# A nanobody against a MarR-type protein

The starting design is a 119-residue nanobody that lies along a helix and a neighbouring loop of its target, an HTH marR-type domain-containing protein from Clostridia. However plausible, all structures and binding effects here are computed predictions, not measurements.

Target: MIQDYNAIPVDTLFNQLNEKANEVYKFVMLYSQYMSEQHYYGVGIPINMVEIHTLTAIEENPGITISQLASMWQRTNSALSQTATKLEQKGYIIRRKDPNNARNVQLYATESGQELSVAHKAYDTMNVTQTLQELSRSCTPQQIDNFFYVLHAYIQLLEQDQE

Starting binder: QVQLVESGGGLVQAGGSLRLSCAASGSISDRNIMGWYRQAPGKQRELVAAIASNGLTYYADSVKGRFTISRDNAKNTVYLQMNSLKPGDTAVYYCNLYDNPHISPESYWGQGTQVTVSS

Backbone model:
């Protein structure tokens, strides 16, 4: 339901908006911590969420470049290059120069990187499903769907500010 | 501080069945994923099947319809029923516990149990 903010006393509106902003701050802080946590799939080499999602993108797009990954995920080439270096050091990807264009460095998953990516996709699906089931205990399907609609709109608003 | 003990491996002729068990002991959160991986000589370790604490399952394409994973949450024990075994299923099978996947996740491994399928 659309709330008429013009009908609410200024002091009451301020308190209500401040509480909403604090919820967003708390969610971002908790989710950032979750994203930085180490995860253990396969042979026990720890990997974080940024690294494992980057590995899966390479596994699903053989020959992708750093620039293409950066564009896909709205990250800098420097940040993606650092992530790719870590994955290469862990033995999960390799780099190859395009024989027809030496400036074009292409990324590929190794066999161990492919197995890790498969495990990640399975576990991520299971973990997301568990989260949605926990939310369903206190939220309706419409509330959950509406959250994702609003989140998508908010992401687009933030992307427009960055041009 | 979590220990995993696998059992149930062995030698079986093609077309036969085996049942693997893995008991987890120690401090384990209510939200976890238990699974079975396998590694044949000269091959990478691969995920075979997994089951979440809420009962959701995953199976690799190579074992769908032949293997069934189940768990007893009260005993923190996972089972893998392996039917219609093929020589290609020959491997060391490892139990895995992926504990608390969204808050300080921890991963634990068993020592492995050999499964050999003769033609």
């Amino acid at each position: 339901m659309i709330q008429d903010y013009n009908a609410i006393p200024v002091d009451t509106l301020f308190n209500q908006l401040n509480e909403k902003a604090n919820e967003v701050y708390k969610f971002v802080m908790l989710y950032s911590q979750y994203m930085s946590e180490q995860h253990y799939y396969g042979v026990g080499i720890p990997i974080n969420m940024v690294e494992i999602h980057t590995l899966t993108a390479i596994e699903e797009n053989p020959g992708i470049t750093i620039s293409q990954l950066a564009s896909m995920w709205q990250r800098t080439n420097s940040a993606l290059s650092q992530t790719a270096t870590k994955l290469e050091q862990k033995g999960y990807i390799i780099r190859r120069k395009d024989p027809n264009n030496a400036r074009n460095v292409q990324l590929y998953a190794t066999e161990s990187g492919q197995e890790l990516s498969v495990a990640h996709k399975a576990y991520d699906t299971m973990n997301v499903t568990q989260t949605l089931q926990e939310l369903s205990r206190s939220c309706t399907p419409q509330q959950i769907d509406n959250f994702f609609y609003v989140l998508h709109a908010y992401i687009q608003l933030l992307e427009q500010d960055q041009e | 501080q979590v220990q995993l003990v696998e059992s149930g491996g062995g030698l079986v002729q093609a077309g036969g069945s085996l049942r693997l068990s893995c008991a987890a002991s120690g401090s384990i959160s209510d939200r976890n994923i238990m699974g079975w991986y396998r590694q044949a000589p000269g091959k990478q370790r691969e995920l075979v099947a997994a089951i979440a604490s809420n009962g959701l399952t995953y199976y690799a394409d190579s074992v769908k319809g032949r293997f069934t994973i189940s768990r007893d949450n009260a005993k923190n024990t996972v089972y893998l029923q392996m039917n219609s075994l093929k020589p290609g299923d020959t491997a060391v099978y490892y139990c895995n516990l992926y504990d608390n996947p969204h808050i300080s996740p921890e991963s634990y491994w068993g020592q492995g149990t050999q499964v050999t399928v003769s033609s």

Numbering is sequential along each chain and follows no antibody scheme. The binder's I33, L47, A50 and Y98 gather around target Y123, while its L56 covers target M126 and T129. Further along that helix, binder R31, S53 and N54 form hydrogen bonds with the target's polar stretch from N127 to Q133. CDR3 and the framework meet the target loop from E37 to G42.

Each round alters the incumbent, the best design so far.

## The helix face and its polar end

Q: Do L to I at position 56, Y to L at 58 and Y to F at 98 weaken or strengthen the association?

A: They are predicted to weaken it greatly. In the incumbent, L56 rests on target M126 and T129, Y58 on target A122, and Y98 hydrogen-bonds to target H39. Phenylalanine lacks the hydroxyl for that bond, but the variant cannot be placed reliably, and no substitution can be singled out.

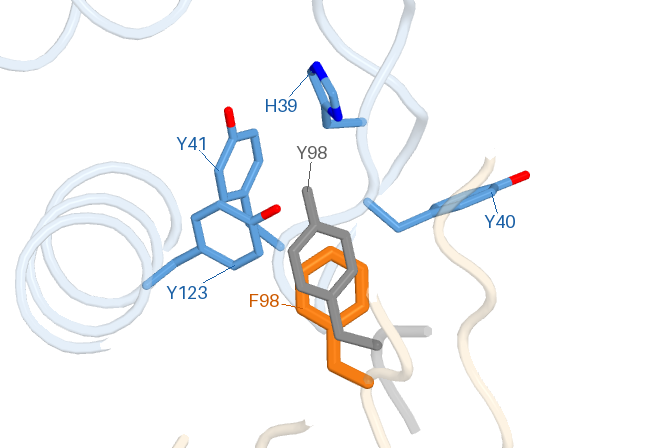
Y to F at position 98, with the old side chain gray, the new one orange, and target H39, Y40, Y41 and Y123 blue. Each close-up shows one of several predicted models, with close polar atoms joined by dashes; the text goes by what most predictions agree on, which may be fewer bonds.

Q: What is the expected outcome of R to Y at position 31?

A: Binding is likely impaired. This CDR1 arginine hydrogen-bonds to target N127 and T131, whereas tyrosine engages only target E134. The rigid ring may suit this polar stretch less well than a flexible side chain.

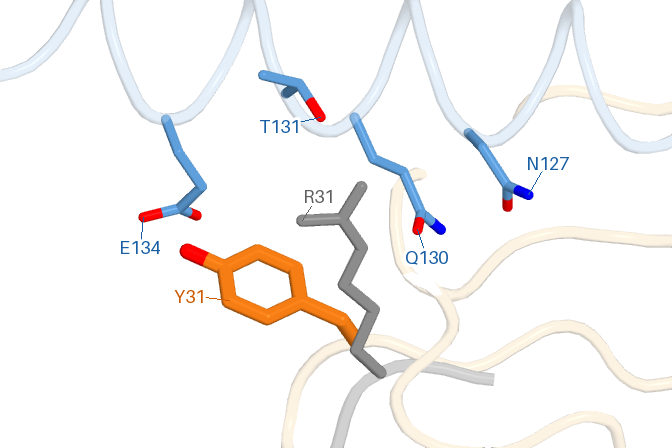
R to Y at position 31, beside target N127, Q130, T131 and E134.

Q: With I to V at position 51, N to T at 54 and L to M at 56, does the binder hold more tightly?

A: No, predicted binding is weaker. Within CDR2, V51 and M56 keep their predecessors' contacts, but T54 loses the hydrogen bond to target Q133. Binder R31 also loses its bonds to target N127 and T131, so a thinner polar network may be responsible.

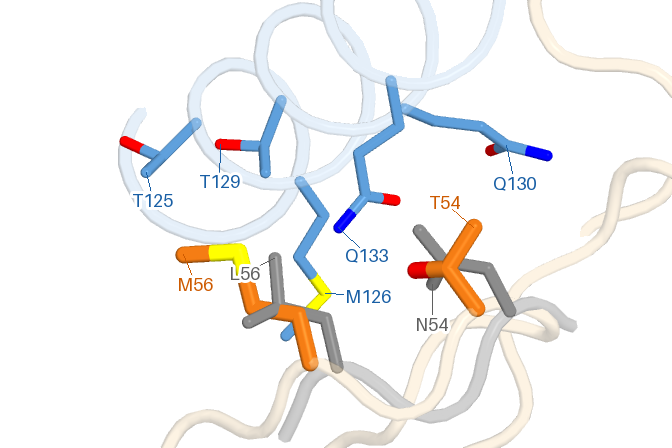
L to M at position 56 and N to T at 54, with target M126, T129, Q130 and Q133.

Q: How does binding shift, if at all, with N to T at position 54, Y to L at 98 and S to P at 104?

A: It shifts sharply downward in the prediction, and no dependable pose emerges. The side chains that bond to target Q133 and H39 are replaced, and proline may constrain CDR3 where serine only grazes target E37. These effects cannot be separated.

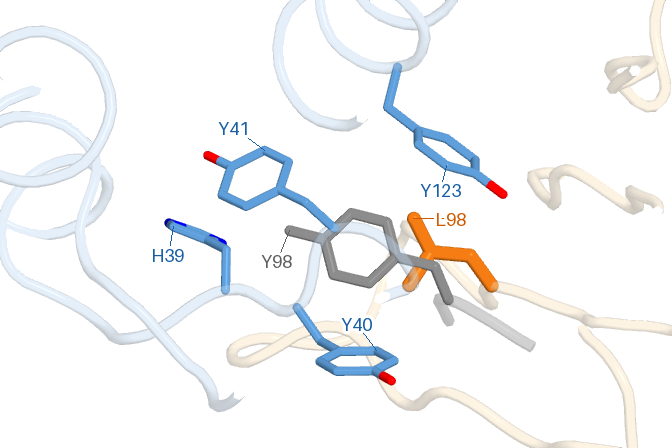
Y to L at position 98, near target H39 and Y123.

Q: Does R to N at position 31 weaken or strengthen the association?

A: It is predicted to do neither, so R31 stays. Asparagine gives up the bonds to target N127 and T131, but still touches target Q130 and bonds to E134. New packing, including binder I103 against target L30 and Q33, may offset the losses.

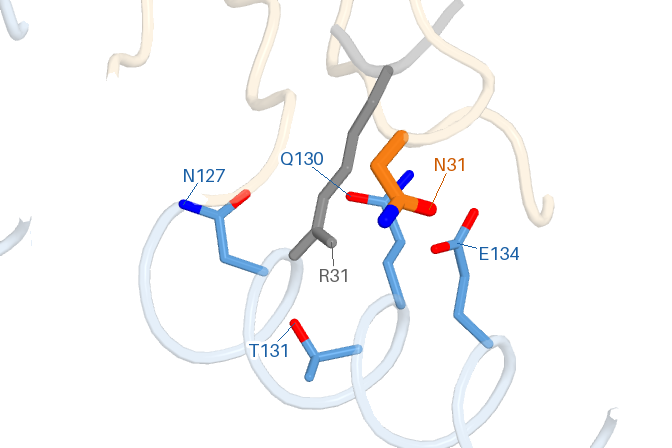
R to N at position 31, among target N127, Q130, T131 and E134.

Q: What outcome is expected from G to P at position 35?

A: Binding is likely much impaired, and the binder finds no trustworthy placement. Glycine only brushes target Y123, so lost contact explains little. Proline may distort the binder's strand beneath the interface.

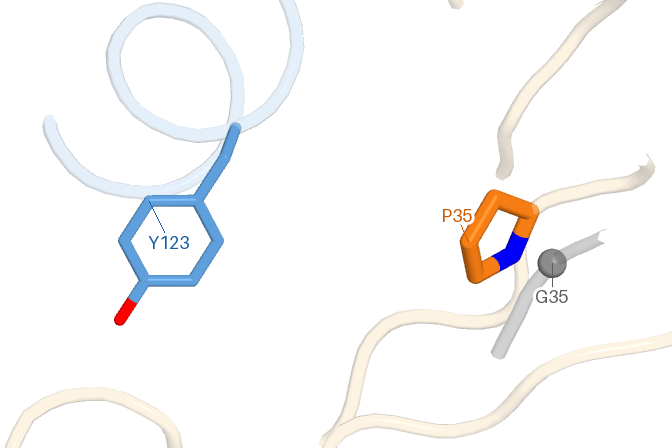
G to P at position 35, next to target Y123.

## CDR3 and the target loop

Q: Does P to H at position 105 make the binder hold more tightly?

A: Yes, predicted binding is tighter, and this variant becomes the incumbent. Proline simply rests against target E37 and H39. Histidine keeps contact with H39 and hydrogen-bonds to it and to the backbone of target Q38, suggesting that this loop favors a polar partner. Binder H102 also gains a bond to target E134.

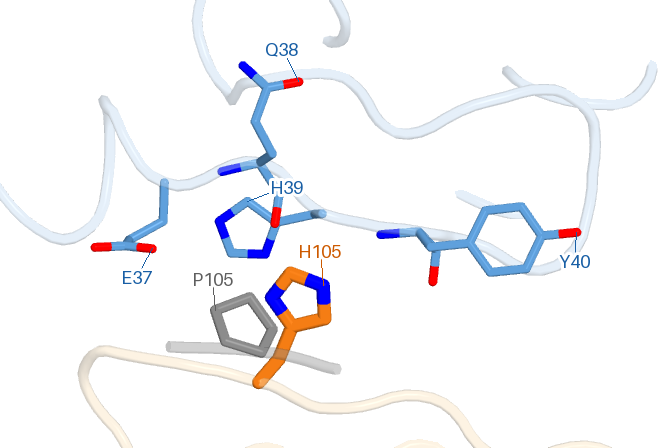
P to H at position 105, alongside target E37, Q38, H39 and Y40.

Q: How does binding shift, if at all, with T to D at position 57, P to R at 101 and H to S at 105?

A: Predicted binding shifts upward, and all three substitutions carry forward. S105 retains a bond to target H39. Before and after, position 57 only skims target M126 and position 101 has no lasting contact. The benefit may be indirect: binder R31 gains a bond to target N127 and binder R45 to target Y40, although binder Y98 loses its bond to H39.

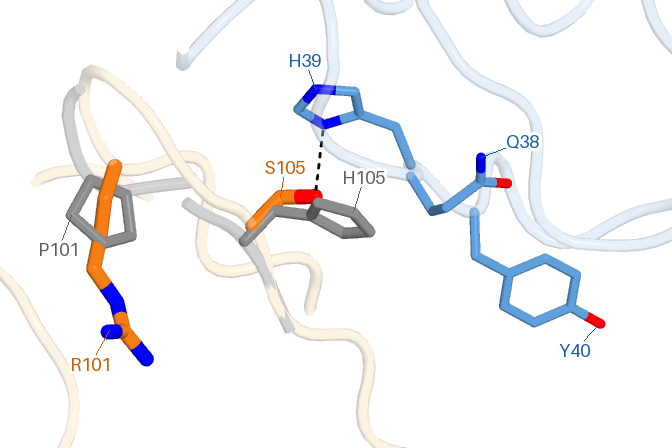
H to S at position 105 and P to R at 101, with target Q38, H39 and Y40.

## The CDRs along the helices

Q: Do S to R at position 53, Y to L at 98 and N to G at 100 weaken or strengthen the association?

A: They weaken it greatly in the model. L98 still lies against target Y123, but R53 and G100 make no lasting contact. Losing the bonds from S53 to target Q130, and from N100 to target N127 and Q130, plausibly contributes.

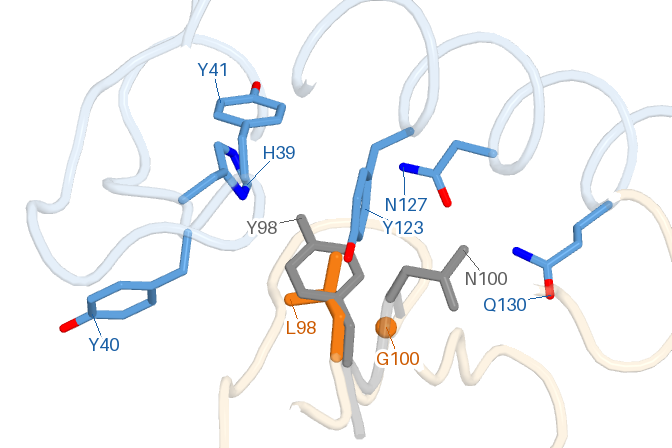
Y to L at position 98 and N to G at 100, with target Y123, N127 and Q130.

Q: What is the expected outcome of N to K at position 32, L to H at 56 and D to S at 57?

A: Binding is likely far poorer, with no reliable pose to inspect. In the incumbent, the N32 backbone bonds to target Q130, L56 covers target M126 and T129, and D57 hardly participates. Polar histidine may suit leucine's patch poorly, though it is not tested alone.

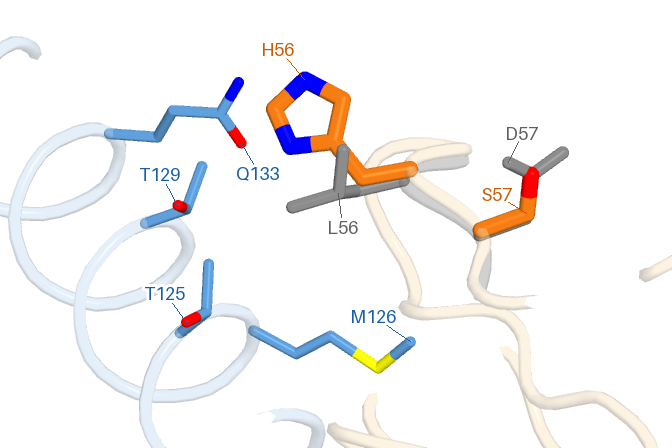
L to H at position 56 and D to S at 57, laid onto the incumbent's pose near target M126 and T129.

Q: With R to F at position 31, H to L at 102 and I to L at 103, is binding tighter?

A: No, it is predicted to be much weaker. The nonpolar replacements forfeit R31's hydrogen bonds, its salt bridge with target E134, and H102's bond to that same glutamate. L103 keeps target L30 but lets go of Q33 and Y34. Any of these losses could matter.

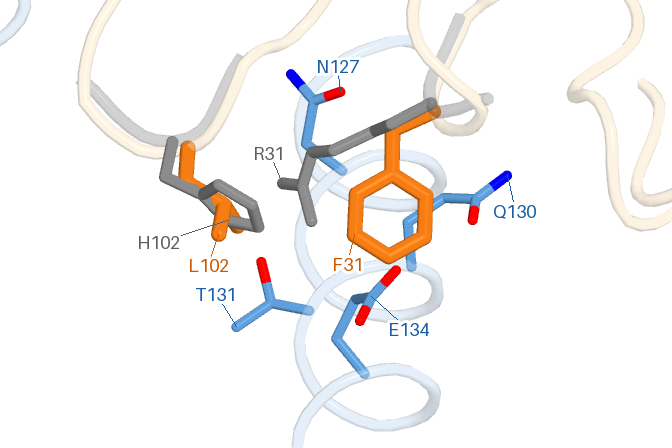
R to F at position 31 and H to L at 102, facing target N127, Q130, T131 and E134.

Q: How does binding shift, if at all, with G to L at position 35, L to N at 56 and I to Y at 103?

A: Computed binding falls steeply. L35 reaches target Y123, but binder I33 and L47 lose that ring, which suggests crowding. N56 trades packing on target M126 and T129 for a bond to T129, and Y103 loses isoleucine's fit against target L30, Q33 and Y34.

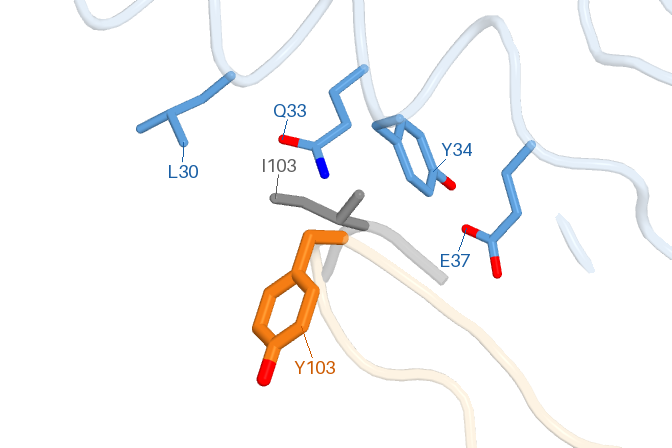
I to Y at position 103, near target L30, Q33, Y34 and E37.

Q: Does H to K at position 102 weaken or strengthen the association?

A: It is predicted to weaken it greatly. Histidine both packs against and hydrogen-bonds to target E134, while lysine forms a salt bridge there. Binder R31, R45 and N100 meanwhile lose bonds to target N127, Y40 and Q130, respectively. The charge pair apparently cannot replace the ring's fit and the surrounding network.

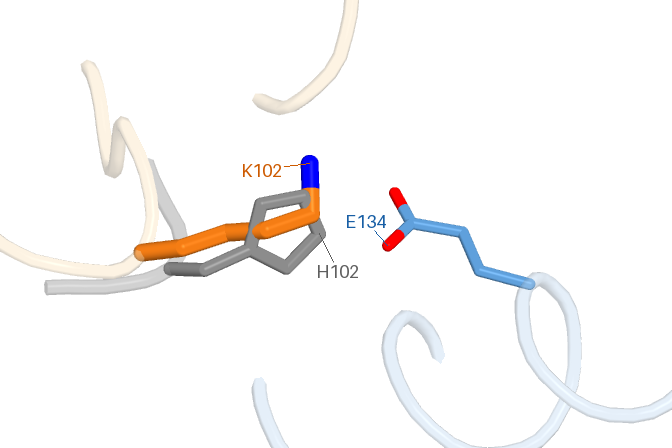
H to K at position 102, opposite target E134.

Q: What outcome is expected from R to H at position 31, I to N at 33 and N to S at 100?

A: Binding is likely severely impaired. H31 retains only packing against target Q130, and S100 bonds to target N127 but no longer to Q130. N33 gains bonds to both but leaves target Y123. Those gains seem insufficient to cover the combined losses.

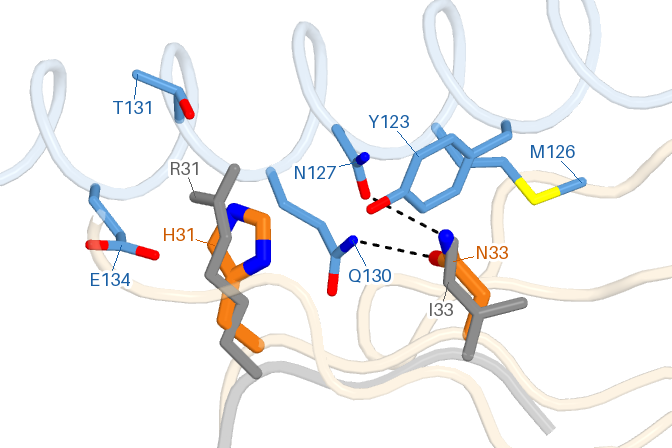
R to H at position 31 and I to N at 33, with target Y123, M126, N127 and Q130.

Q: Does I to L at position 33 give tighter binding than the incumbent?

A: No, modelled binding is far weaker. Both isomers touch target Y123 and M126, so their own contacts do not explain the drop. Binder A50 loses target Y123 and binder A52 loses target M126, hinting that isoleucine's branching helps its neighbours settle.

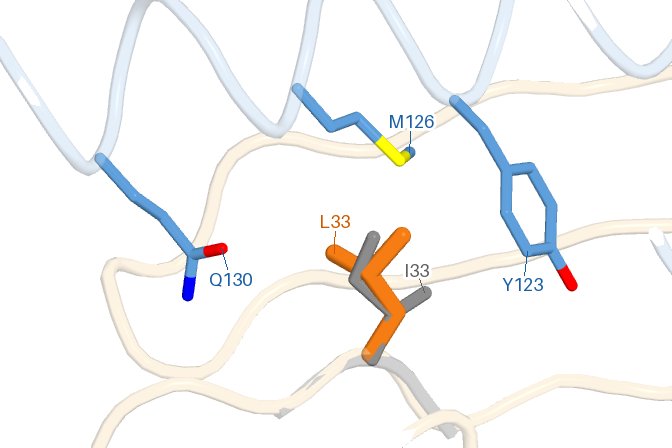
I to L at position 33, against target Y123, M126 and Q130.

Q: How does binding shift, if at all, with R to N at position 31, N to E at 54 and L to H at 56?

A: Predicted binding shifts far downward, and the binder sits differently. N31 has no lasting partner, and H56 meets target E111 and Q114 instead of M126 and T129. E54 loses the bond to target Q133 and lies near target E59, where like charges probably repel.

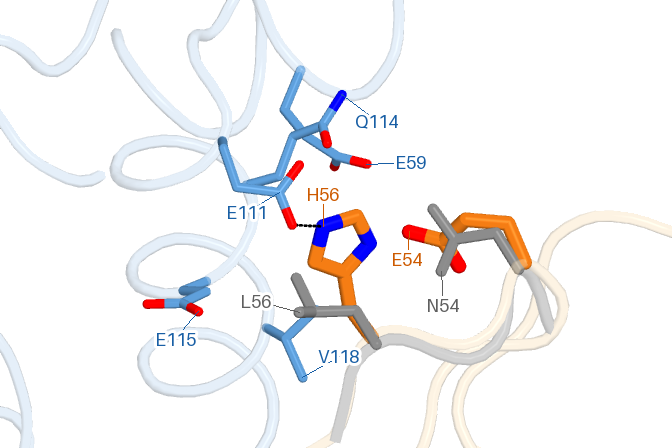
L to H at position 56 and N to E at 54, with the old binder laid onto the new pose near target E59, E111 and Q114.

## The CDR1 rim and the base of CDR3

Q: Does D to S at position 30 weaken or strengthen the association?

A: It is expected to do neither, and the incumbent stays. Neither residue keeps contact with the target, which probably explains the tolerance.

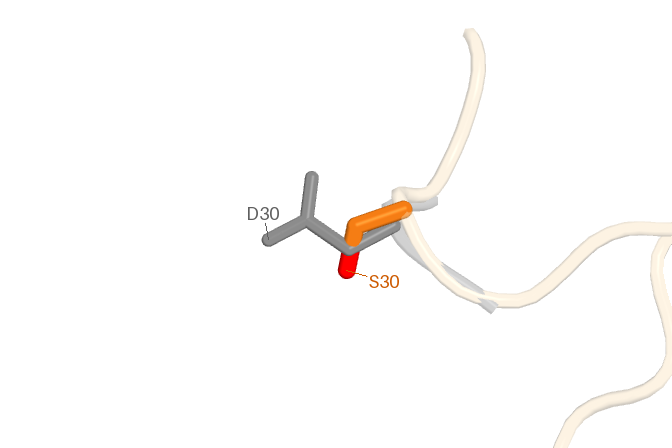
D to S at position 30, with no target residue close enough to draw.

Q: What is the expected outcome of Y to Q at position 98?

A: Binding is likely impaired. Glutamine still touches target Y123 and adds a bond to the backbone of target Y40, but binder R45 and N100 lose their bonds to target Y40 and Q130. The aromatic ring may support this region better.

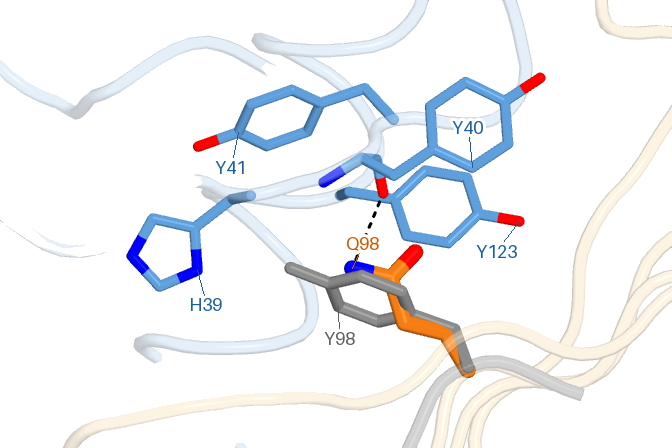
Y to Q at position 98, among target H39, Y40, Y41 and Y123.

## The whole interface

The best design comes from round 8 and is predicted to bind far better than the start. It carries T to D at position 57, P to R at 101 and P to S at 105.

Final binder: QVQLVESGGGLVQAGGSLRLSCAASGSISDRNIMGWYRQAPGKQRELVAAIASNGLDYYADSVKGRFTISRDNAKNTVYLQMNSLKPGDTAVYYCNLYDNRHISSESYWGQGTQVTVSS

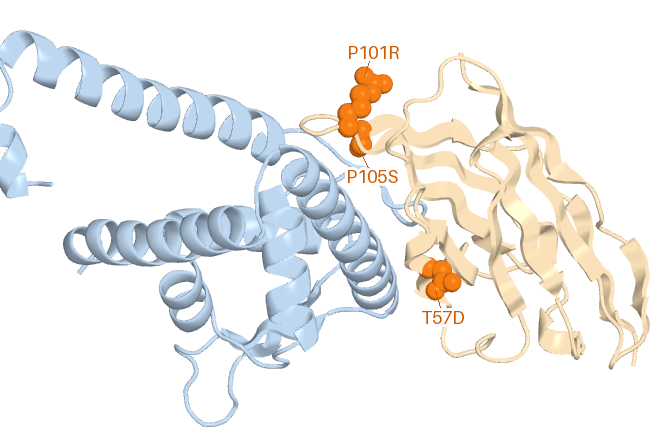
The final complex, with the target pale blue, the binder pale orange and side chains that differ from the start as orange spheres.

In this confidently modelled complex, the predictions favor closely fitted cover over target Y123 and M126, supplied by binder I33, L47, A50, L56 and Y98. Shape appears to matter: isoleucine outperforms leucine at 33, and tyrosine outperforms glutamine at 98.

Around that core, they favor polar partners. Binder R31, S53, N54, N100 and H102 serve the target helix from N127 to E134, with histidine preferred to lysine at 102 and asparagine tolerated at 31 in the starting design. At the target loop, they favor a side chain at binder position 105 that can hydrogen-bond to target H39, with framework Y37, R45 and W109 engaged alongside.

The predictions argue against proline at binder position 35, tyrosine at 31, and new contacts that displace established ones. Polar residues at 56 also look unfavorable, although that evidence comes only from combined substitutions.